Mutating a minibinder against PaaJ

The target is the phenylacetic acid degradation protein PaaJ: MTDTQSNQPALAQIWEWLDAVPDPEIPVISLVDLGIVRNVEWGDDRLIVTLTPTYSGCPATSVIRLDVETALAAHGIERVEIKTQIAPPWTTDWLSDKGRARLEEYGIAPPSPAGGPDHCPRCGSPDVTRVSQFGSTPCKAHWRCTSCLEPFDYFKCI

The starting minibinder is: SLRRRYERIYRRYLRDFDEDVIEDLLDLIEDAGDYEQYRFFDRFFRRLRRRGSRELLEEFAENFFRYFYERHFAQ

The two are predicted to dock like this:
């Protein structure tokens, strides 16, 4: 009985399983929708998953690796190599349309290469100001829209 | 105390950090009062200790405290 070599799920199935893994800091969005999962491929004897965190040195990267390994193991994939790819850096172009909508619905401005929100996630105004460099977590900052006066979190990209 | 609790964590899991850096981080805990950052650390550190490897735990701790130190002193 050759159960380990003959059981390689299709990559499309693996992408679906990874799409069920939430970001540990923003659990309303999956790692796939956030654009952190860059590639999935079968190697000779293991699954190879390539991740790019939203910024280099992100403390959540270790938690993401654990959560990916845990989710894949729950589906019977125990030989996994996780590669962290820091070049090219994460970009907002990698957010899915669904992921971007989920972030803004939840009141979180998505990461931007400019180092701050492009606009208020509630009203769309570009007139925003930083209230605190430190939000509820290290990867968030606290901002405010000066047009609609609503506060919001910014998910940081460095 | 909060300092004593984190000192035990640092000494057990951050053995590669210089002692001076550990003391600076402990002083920062007492002075800064940034409760949200330490709650973030506690949450994920406990998860990694329970289910992760020592390597992942050390990687997380190093990245967190470098990030935290830079944000408090590199402004």
């Amino acid at each position: 009985m050759t159960d380990t070599q003959s059981n390689q799920p299709a990559l499309a199935q693996i992408w679906e399983w990874l799409d069920a893994v939430p970001d540990p800091e923003i659990p309303v969005i999956s790692l796939v929708d956030l654009g952190i999962v860059r590639n999935v491929e079968w190697g000779d004897d293991r699954l190879i998953v390539t991740l790019t965190p939203t910024y280099s040195g992100c403390p959540a990267t270790s938690v993401i690796r654990l959560d990916v390994e845990t989710a894949l193991a729950a589906h019977g994939i125990e030989r996994v190599e996780i590669k962290t790819q820091i070049a090219p850096p994460w970009t907002t172009d990698w957010l899915s349309d669904k992921g971007r909508a989920r972030l803004e619905e939840y009141g979180i401005a998505p990461p931007s290469p400019a180092g701050g929100p492009d606009h208020c996630p509630r009203c769309g105004s570009p007139d925003v100001t930083r209230v605190s460099q430190f939000g509820s977590t290290p990867c968030k900052a606290h901002w405010r829209c000066t047009s609609c006066l609503e506060p919001f979190d910014y998910f940081k990209c460095i | 105390s909060l300092r004593r609790r984190y000192e035990r964590i640092y000494r057990r899991y951050l053995r590669d950090f210089d002692e001076d850096v550990i003391e600076d981080l402990l002083d920062l805990i007492e002075d800064a009062g940034d409760y949200e950052q330490y709650r973030f650390f506690d949450r994920f550190f406990r998860r990694l200790r329970r289910r992760g490897s020592r390597e992942l735990l050390e990687e997380f701790a190093e990245n967190f405290f470098r990030y935290f130190y830079e944000r408090h002193f590199a402004q």

Nothing here is measured in the laboratory; all structures and binding outcomes are computed predictions.

Round 1 applies G52M/H72Y to the starting design, the first baseline. The binder's loop residue G52 grazes target L66, and its H72, in helix 4, grazes target F134. Is predicted binding stronger or weaker? Much weaker, so the baseline stays. The variant cannot be placed reliably on the target. The loop may need glycine's flexibility, but the two mutations' effects cannot be separated.

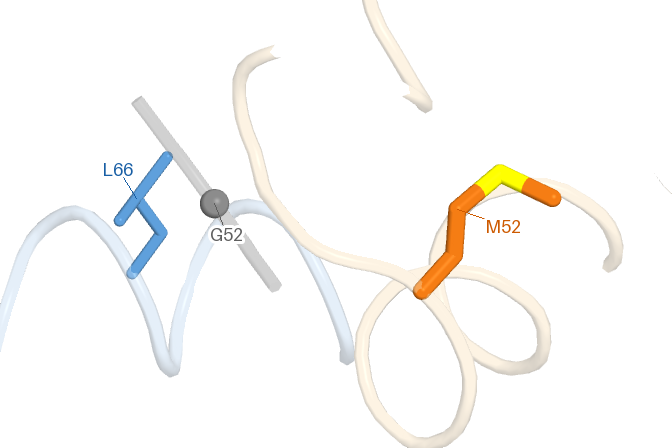
G52M is overlaid on the baseline pose near target L66, with the old side chain gray, the new one orange and target residues blue. The close-ups each come from a single predicted structure, whose polar contacts are dashed; some don't hold up in repeat predictions, and the text doesn't count them.

Round 2 makes F44V in binder helix 3, where the phenylalanine rests against target P24 and V63. Does F44V improve predicted recognition of the target? No, recognition worsens sharply, and F44 stays. No dependable pose emerges. Valine is also hydrophobic, but probably too short to span these two nonpolar residues.

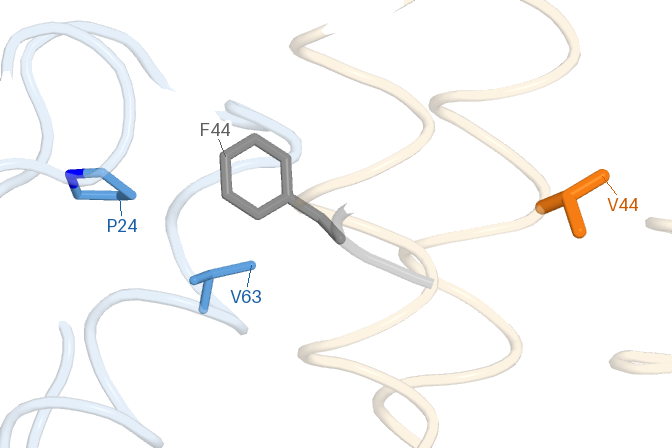
F44V is overlaid on the baseline pose beside target P24 and V63.

Round 3 tests Q37R/Y67F. Binder Q37, in helix 3, brushes target F134, T137 and P138. Binder Y67, in helix 4, lies against target Y55 and P138 and hydrogen-bonds to the P138 backbone. Is the variant expected to bind worse? Yes, worse, and it is set aside. Its placement is uncertain, so the contacts cannot show whether the added charge or the altered ring is responsible.

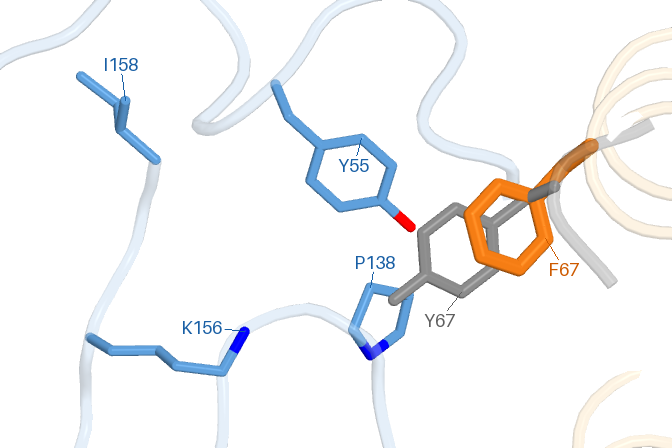
Y67F is shown with target Y55, P138, K156 and I158.

Round 4 makes E59D in binder helix 4. The glutamate hydrogen-bonds to target S62 and forms a salt bridge with target R65. Does E59D leave modelled binding unchanged? No, it falls steeply, and the baseline holds. The new contacts are unresolved. Aspartate keeps the charge but holds it nearer the helix, perhaps partly burying it without a well-placed partner.

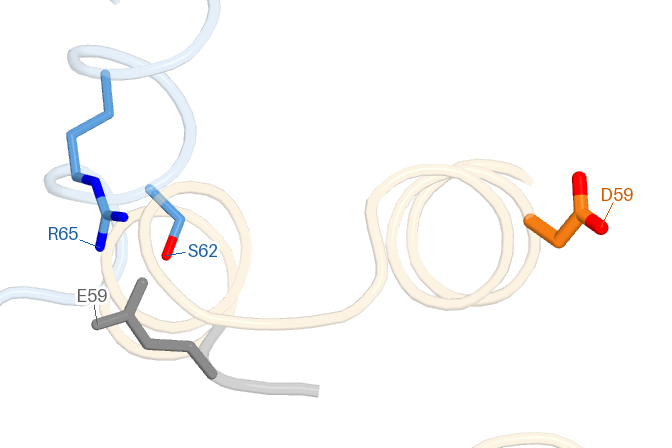
E59D is overlaid on the baseline pose beside target S62 and R65.

Round 5 makes R71T in binder helix 4, where the arginine leans on target F134 near the like charge of target K156. Which word fits predicted binding, stronger or weaker? Weaker, so R71 remains. There is no trustworthy pose, but the long side chain's contact with the aromatic ring may be worth more than relief from charge repulsion.

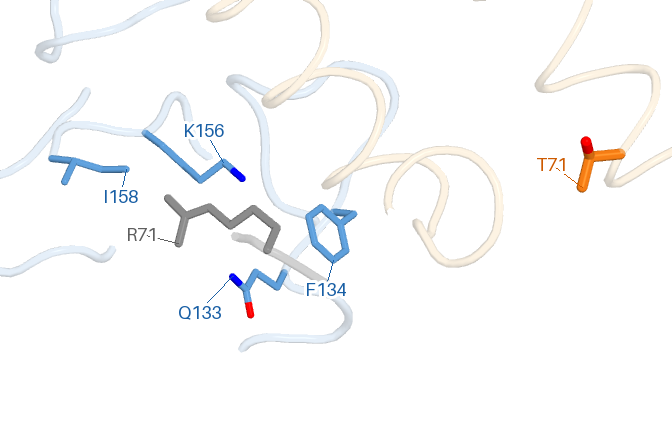
R71T is overlaid on the baseline pose among target Q133, F134, K156 and I158.

Round 6 tests G52W/E59Y, replacing the binder's loop glycine beside target L66 and the glutamate that engages target S62 and R65. Does the pair confer better computed recognition? No, recognition is far worse, and neither mutation is kept. The complex is not modelled reliably. Either bulky ring might crowd the interface, or tryptophan might strain the loop.

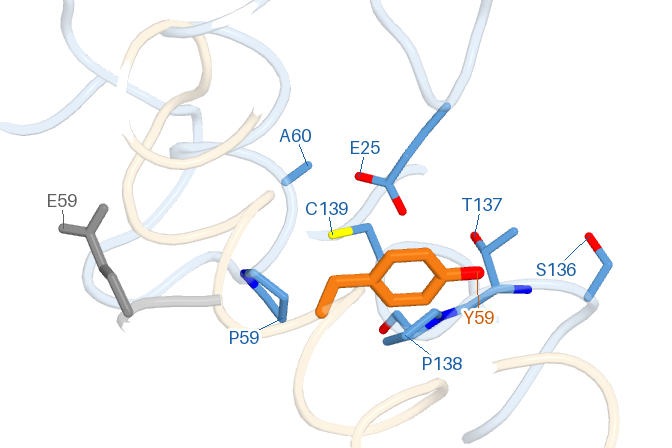
E59Y is overlaid on the baseline pose, with target E25, P59, A60 and S136 through C139 drawn.

Round 7 tests N63V/Q75K. Binder N63, in helix 4, sits against target G57, while the binder's terminal Q75 has no lasting contact. Is this variant predicted to bind worse? Yes, far worse, and the baseline stands. No clear binding arrangement emerges. Suspicion falls on N63V, since a branched nonpolar side chain may suit the exposed backbone of a glycine loop poorly, but it is not tested alone.

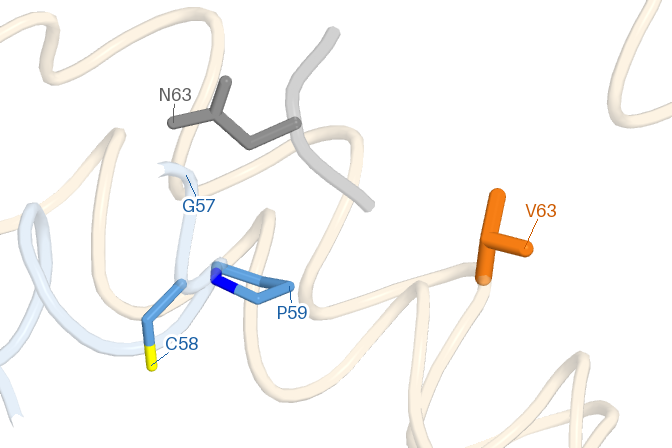
N63V is overlaid on the baseline pose beside target G57, C58 and P59.

Round 8 puts F40V/R47K into binder helix 3. F40 contacts target E25, T137 and P138, while R47 lies along target L66 and forms a salt bridge with target D67. Is computed binding unchanged? No, it drops greatly, and the pair is discarded. The variant has no reliable placement. Valine may be too short to fill the space, and lysine may pair less well with the aspartate; either could account for the loss.

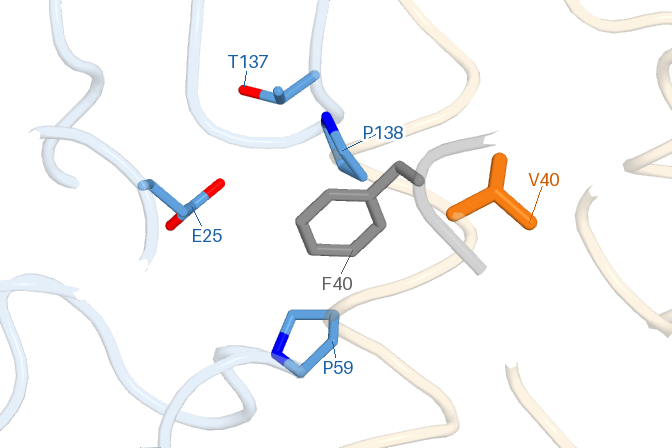
F40V is overlaid on the baseline pose among target E25, P59, T137 and P138.

Round 9 puts E59W/R71V into binder helix 4, replacing the partner of target S62 and R65 and the partner of target F134. Should predicted binding be called stronger or weaker? Much weaker, leaving the baseline in place. The new contacts cannot be assigned. Shortening R71 plausibly costs something, as in round 5, and tryptophan may be too large for position 59.

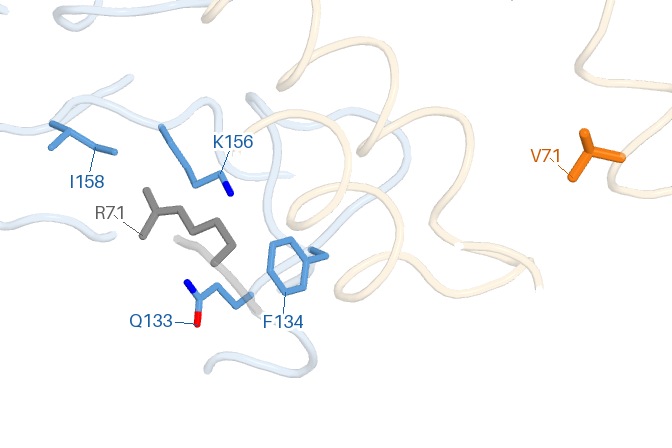
R71V is overlaid on the baseline pose among target Q133, F134, K156 and I158.

Round 10 tests L56Q/F60T, also in binder helix 4. L56 nestles against target S62, R65 and L66, and F60 covers target P59. Does the pair improve modelled recognition? No, recognition worsens, and both original residues stay. The pose is uncertain. Each mutation makes a hydrophobic contact residue polar, which probably loosens the packing, though their shares are unknown.

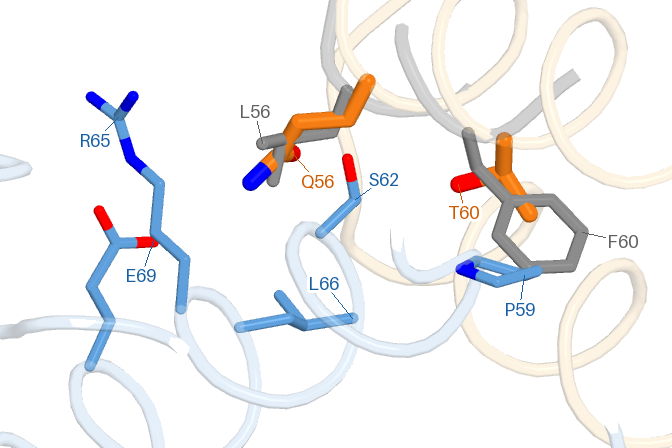
L56Q/F60T is shown with target P59, S62, R65, L66 and E69.

Round 11 makes D34Y in a binder loop, where the aspartate has no persistent contact with the target. Is the variant expected to bind worse? No, about equally, and the baseline is retained. Tyrosine finds no steady partner either, which probably explains why so large a chemical change matters so little.

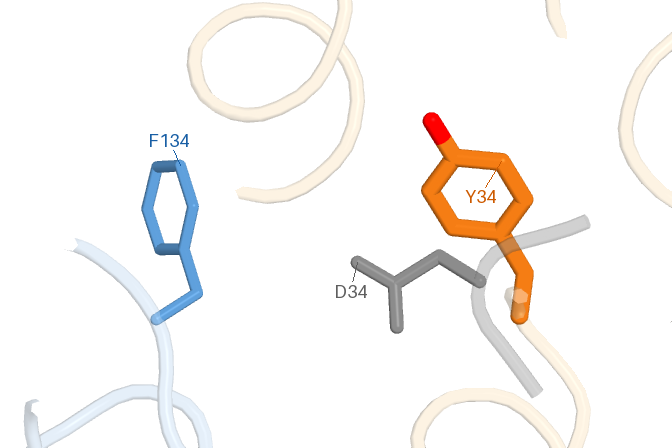
D34Y is shown with target F134.

Round 12 tests E59A/Y67M. Binder E59 bonds with target S62 and R65, and binder Y67 touches target Y55 and P138, with a hydrogen bond to the latter's backbone. Does the pair leave predicted binding unchanged? No, it rises greatly, and this variant becomes the baseline.

Binder M67 now fits against target P59 and P138. Binder A59 only skims target S62, which gains a hydrogen bond with the backbone of binder L56. Flexible, nonpolar methionine may suit the two proline rings better than a rigid aromatic does, and alanine may let the helix settle closer. Neither mutation is isolated here, but the old polar contacts are evidently dispensable in this combination.

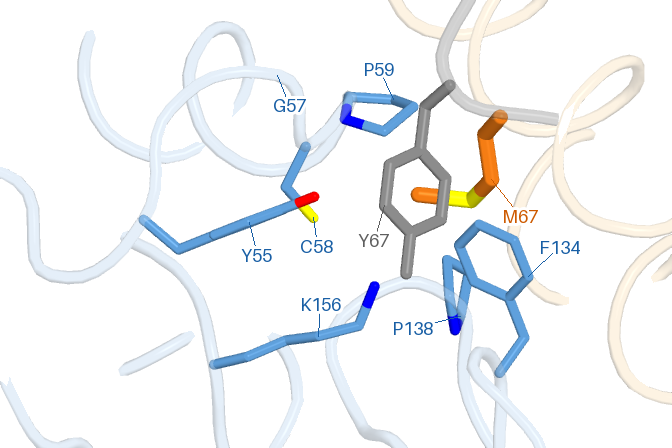
Y67M is shown with target residues including Y55, P59, F134 and P138.

Round 13 applies R51A/A59E to the new baseline. Binder R51, in helix 3, rests on target L66, and binder A59 lightly touches target S62. Is computed binding stronger or weaker? Stronger, and both mutations carry forward.

Binder A51 still meets target L66, so that contact needs no long side chain. Binder E59 regains its hydrogen bond to target S62 and its salt bridge to target R65, which now also pairs with binder E55. The restored glutamate may help, as may removing a positive charge from this region. Its return also suggests that methionine supplies the gain in round 12.

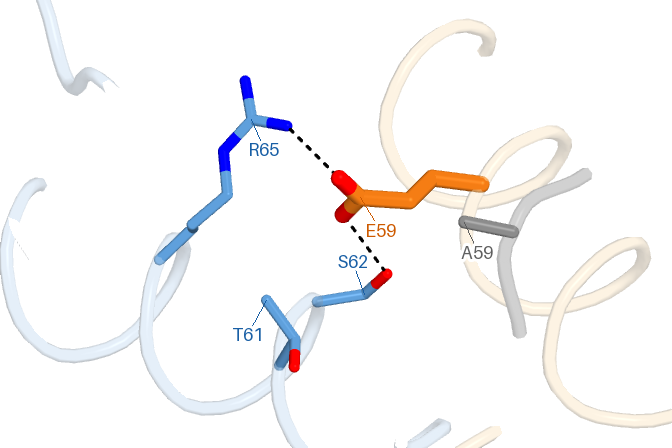
A59E is shown with target T61, S62 and R65.

Round 14 makes E36P in binder helix 3, where the baseline's glutamate just reaches target S136. Does E36P confer improved predicted recognition? No, recognition worsens greatly, so E36 stays. Proline makes no sustained contact. Losing so light a touch hardly explains the result; proline, with its constrained ring and missing amide hydrogen, may distort the local backbone.

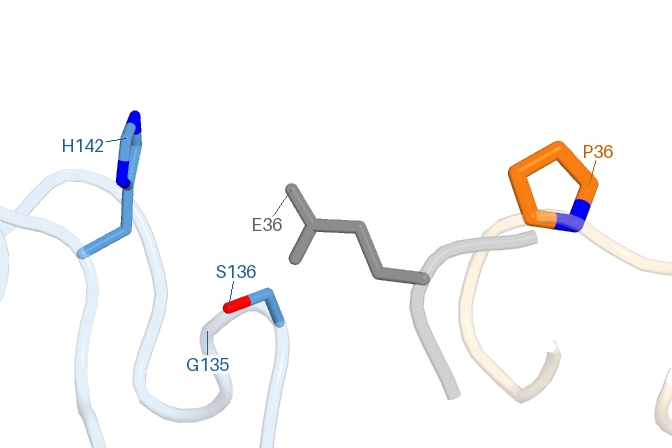
E36P is shown with target G135, S136 and H142.

Round 15 makes F40L in binder helix 3, where the baseline's ring presses on target E25 and T137. Is the variant predicted to bind worse? No, better, and it becomes the baseline.

Leucine keeps only the contact with target E25. However, binder F41 now meets target T137 and binder Q37 hydrogen-bonds to the backbone of target S136, while binder E70 loses a hydrogen bond to target Y55. Leucine may give its neighbours room to approach the target loop while retaining reach that valine lacks.

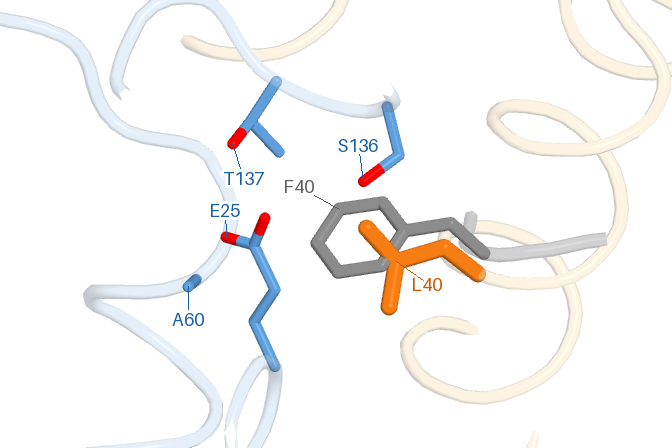
F40L is shown with target E25, A60, S136 and T137.

Round 16 makes N63D in binder helix 4. The asparagine lies along target G57, C58 and P59 and hydrogen-bonds to the C58 backbone. Does N63D leave modelled binding unchanged? No, it goes down, and N63 stays. Aspartate touches the same residues but loses the hydrogen bond, and binder E59 loses its hydrogen bond to target S62 and its packing against target R65. The site probably favors an amide donor, which neither aspartate nor valine offers.

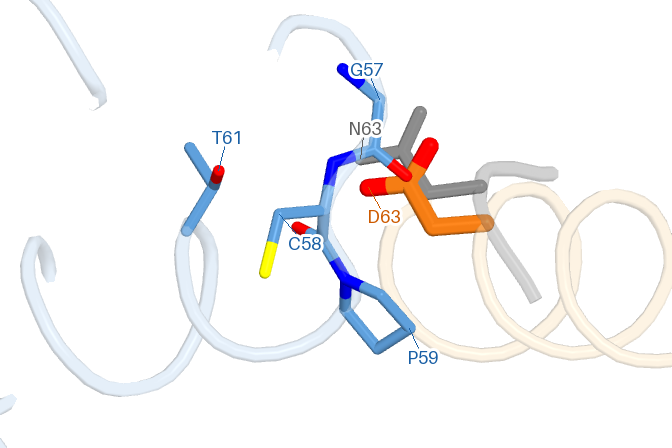
N63D is shown with target G57, C58, P59 and T61.

The best design overall differs from the start by F40L/R51A/Y67M and is predicted to bind far better, with a confidently modelled interface: SLRRRYERIYRRYLRDFDEDVIEDLLDLIEDAGDYEQYRLFDRFFRRLRRAGSRELLEEFAENFFRMFYERHFAQ

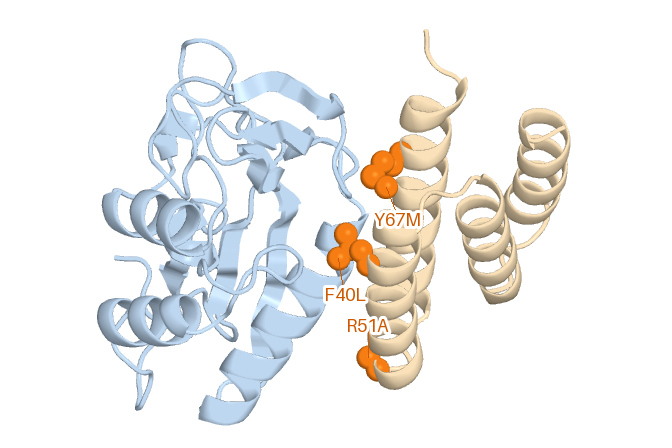
The final complex is shown with the target pale blue, the binder pale orange and the side chains of F40L/R51A/Y67M as orange spheres.

Against PaaJ, the predictions favor closely fitted hydrophobic side chains on binder helices 3 and 4. These are a large ring at 44 for target P24, A60 and V63, a medium-sized leucine at 40 and, on evidence from paired mutations, methionine at 67 for target P59 and P138. Binder F41 and F60 also cover target P59, while binder L48 and L56 meet the target helix around S62 and L66. Alanine suffices at binder position 51.

Around this core, they favor binder N63 for the target's C58 backbone, binder E55 and E59 for target R65, binder R47 for target D67, and binder R71 for target F134. They disfavor valine at binder position 44, aspartate at 59 or 63, threonine at 71 and proline at 36. Bulky residues at 52 or 59, valine at 40 or 63, and polar residues at 56 and 60 also look unfavorable, although these are tested only in pairs.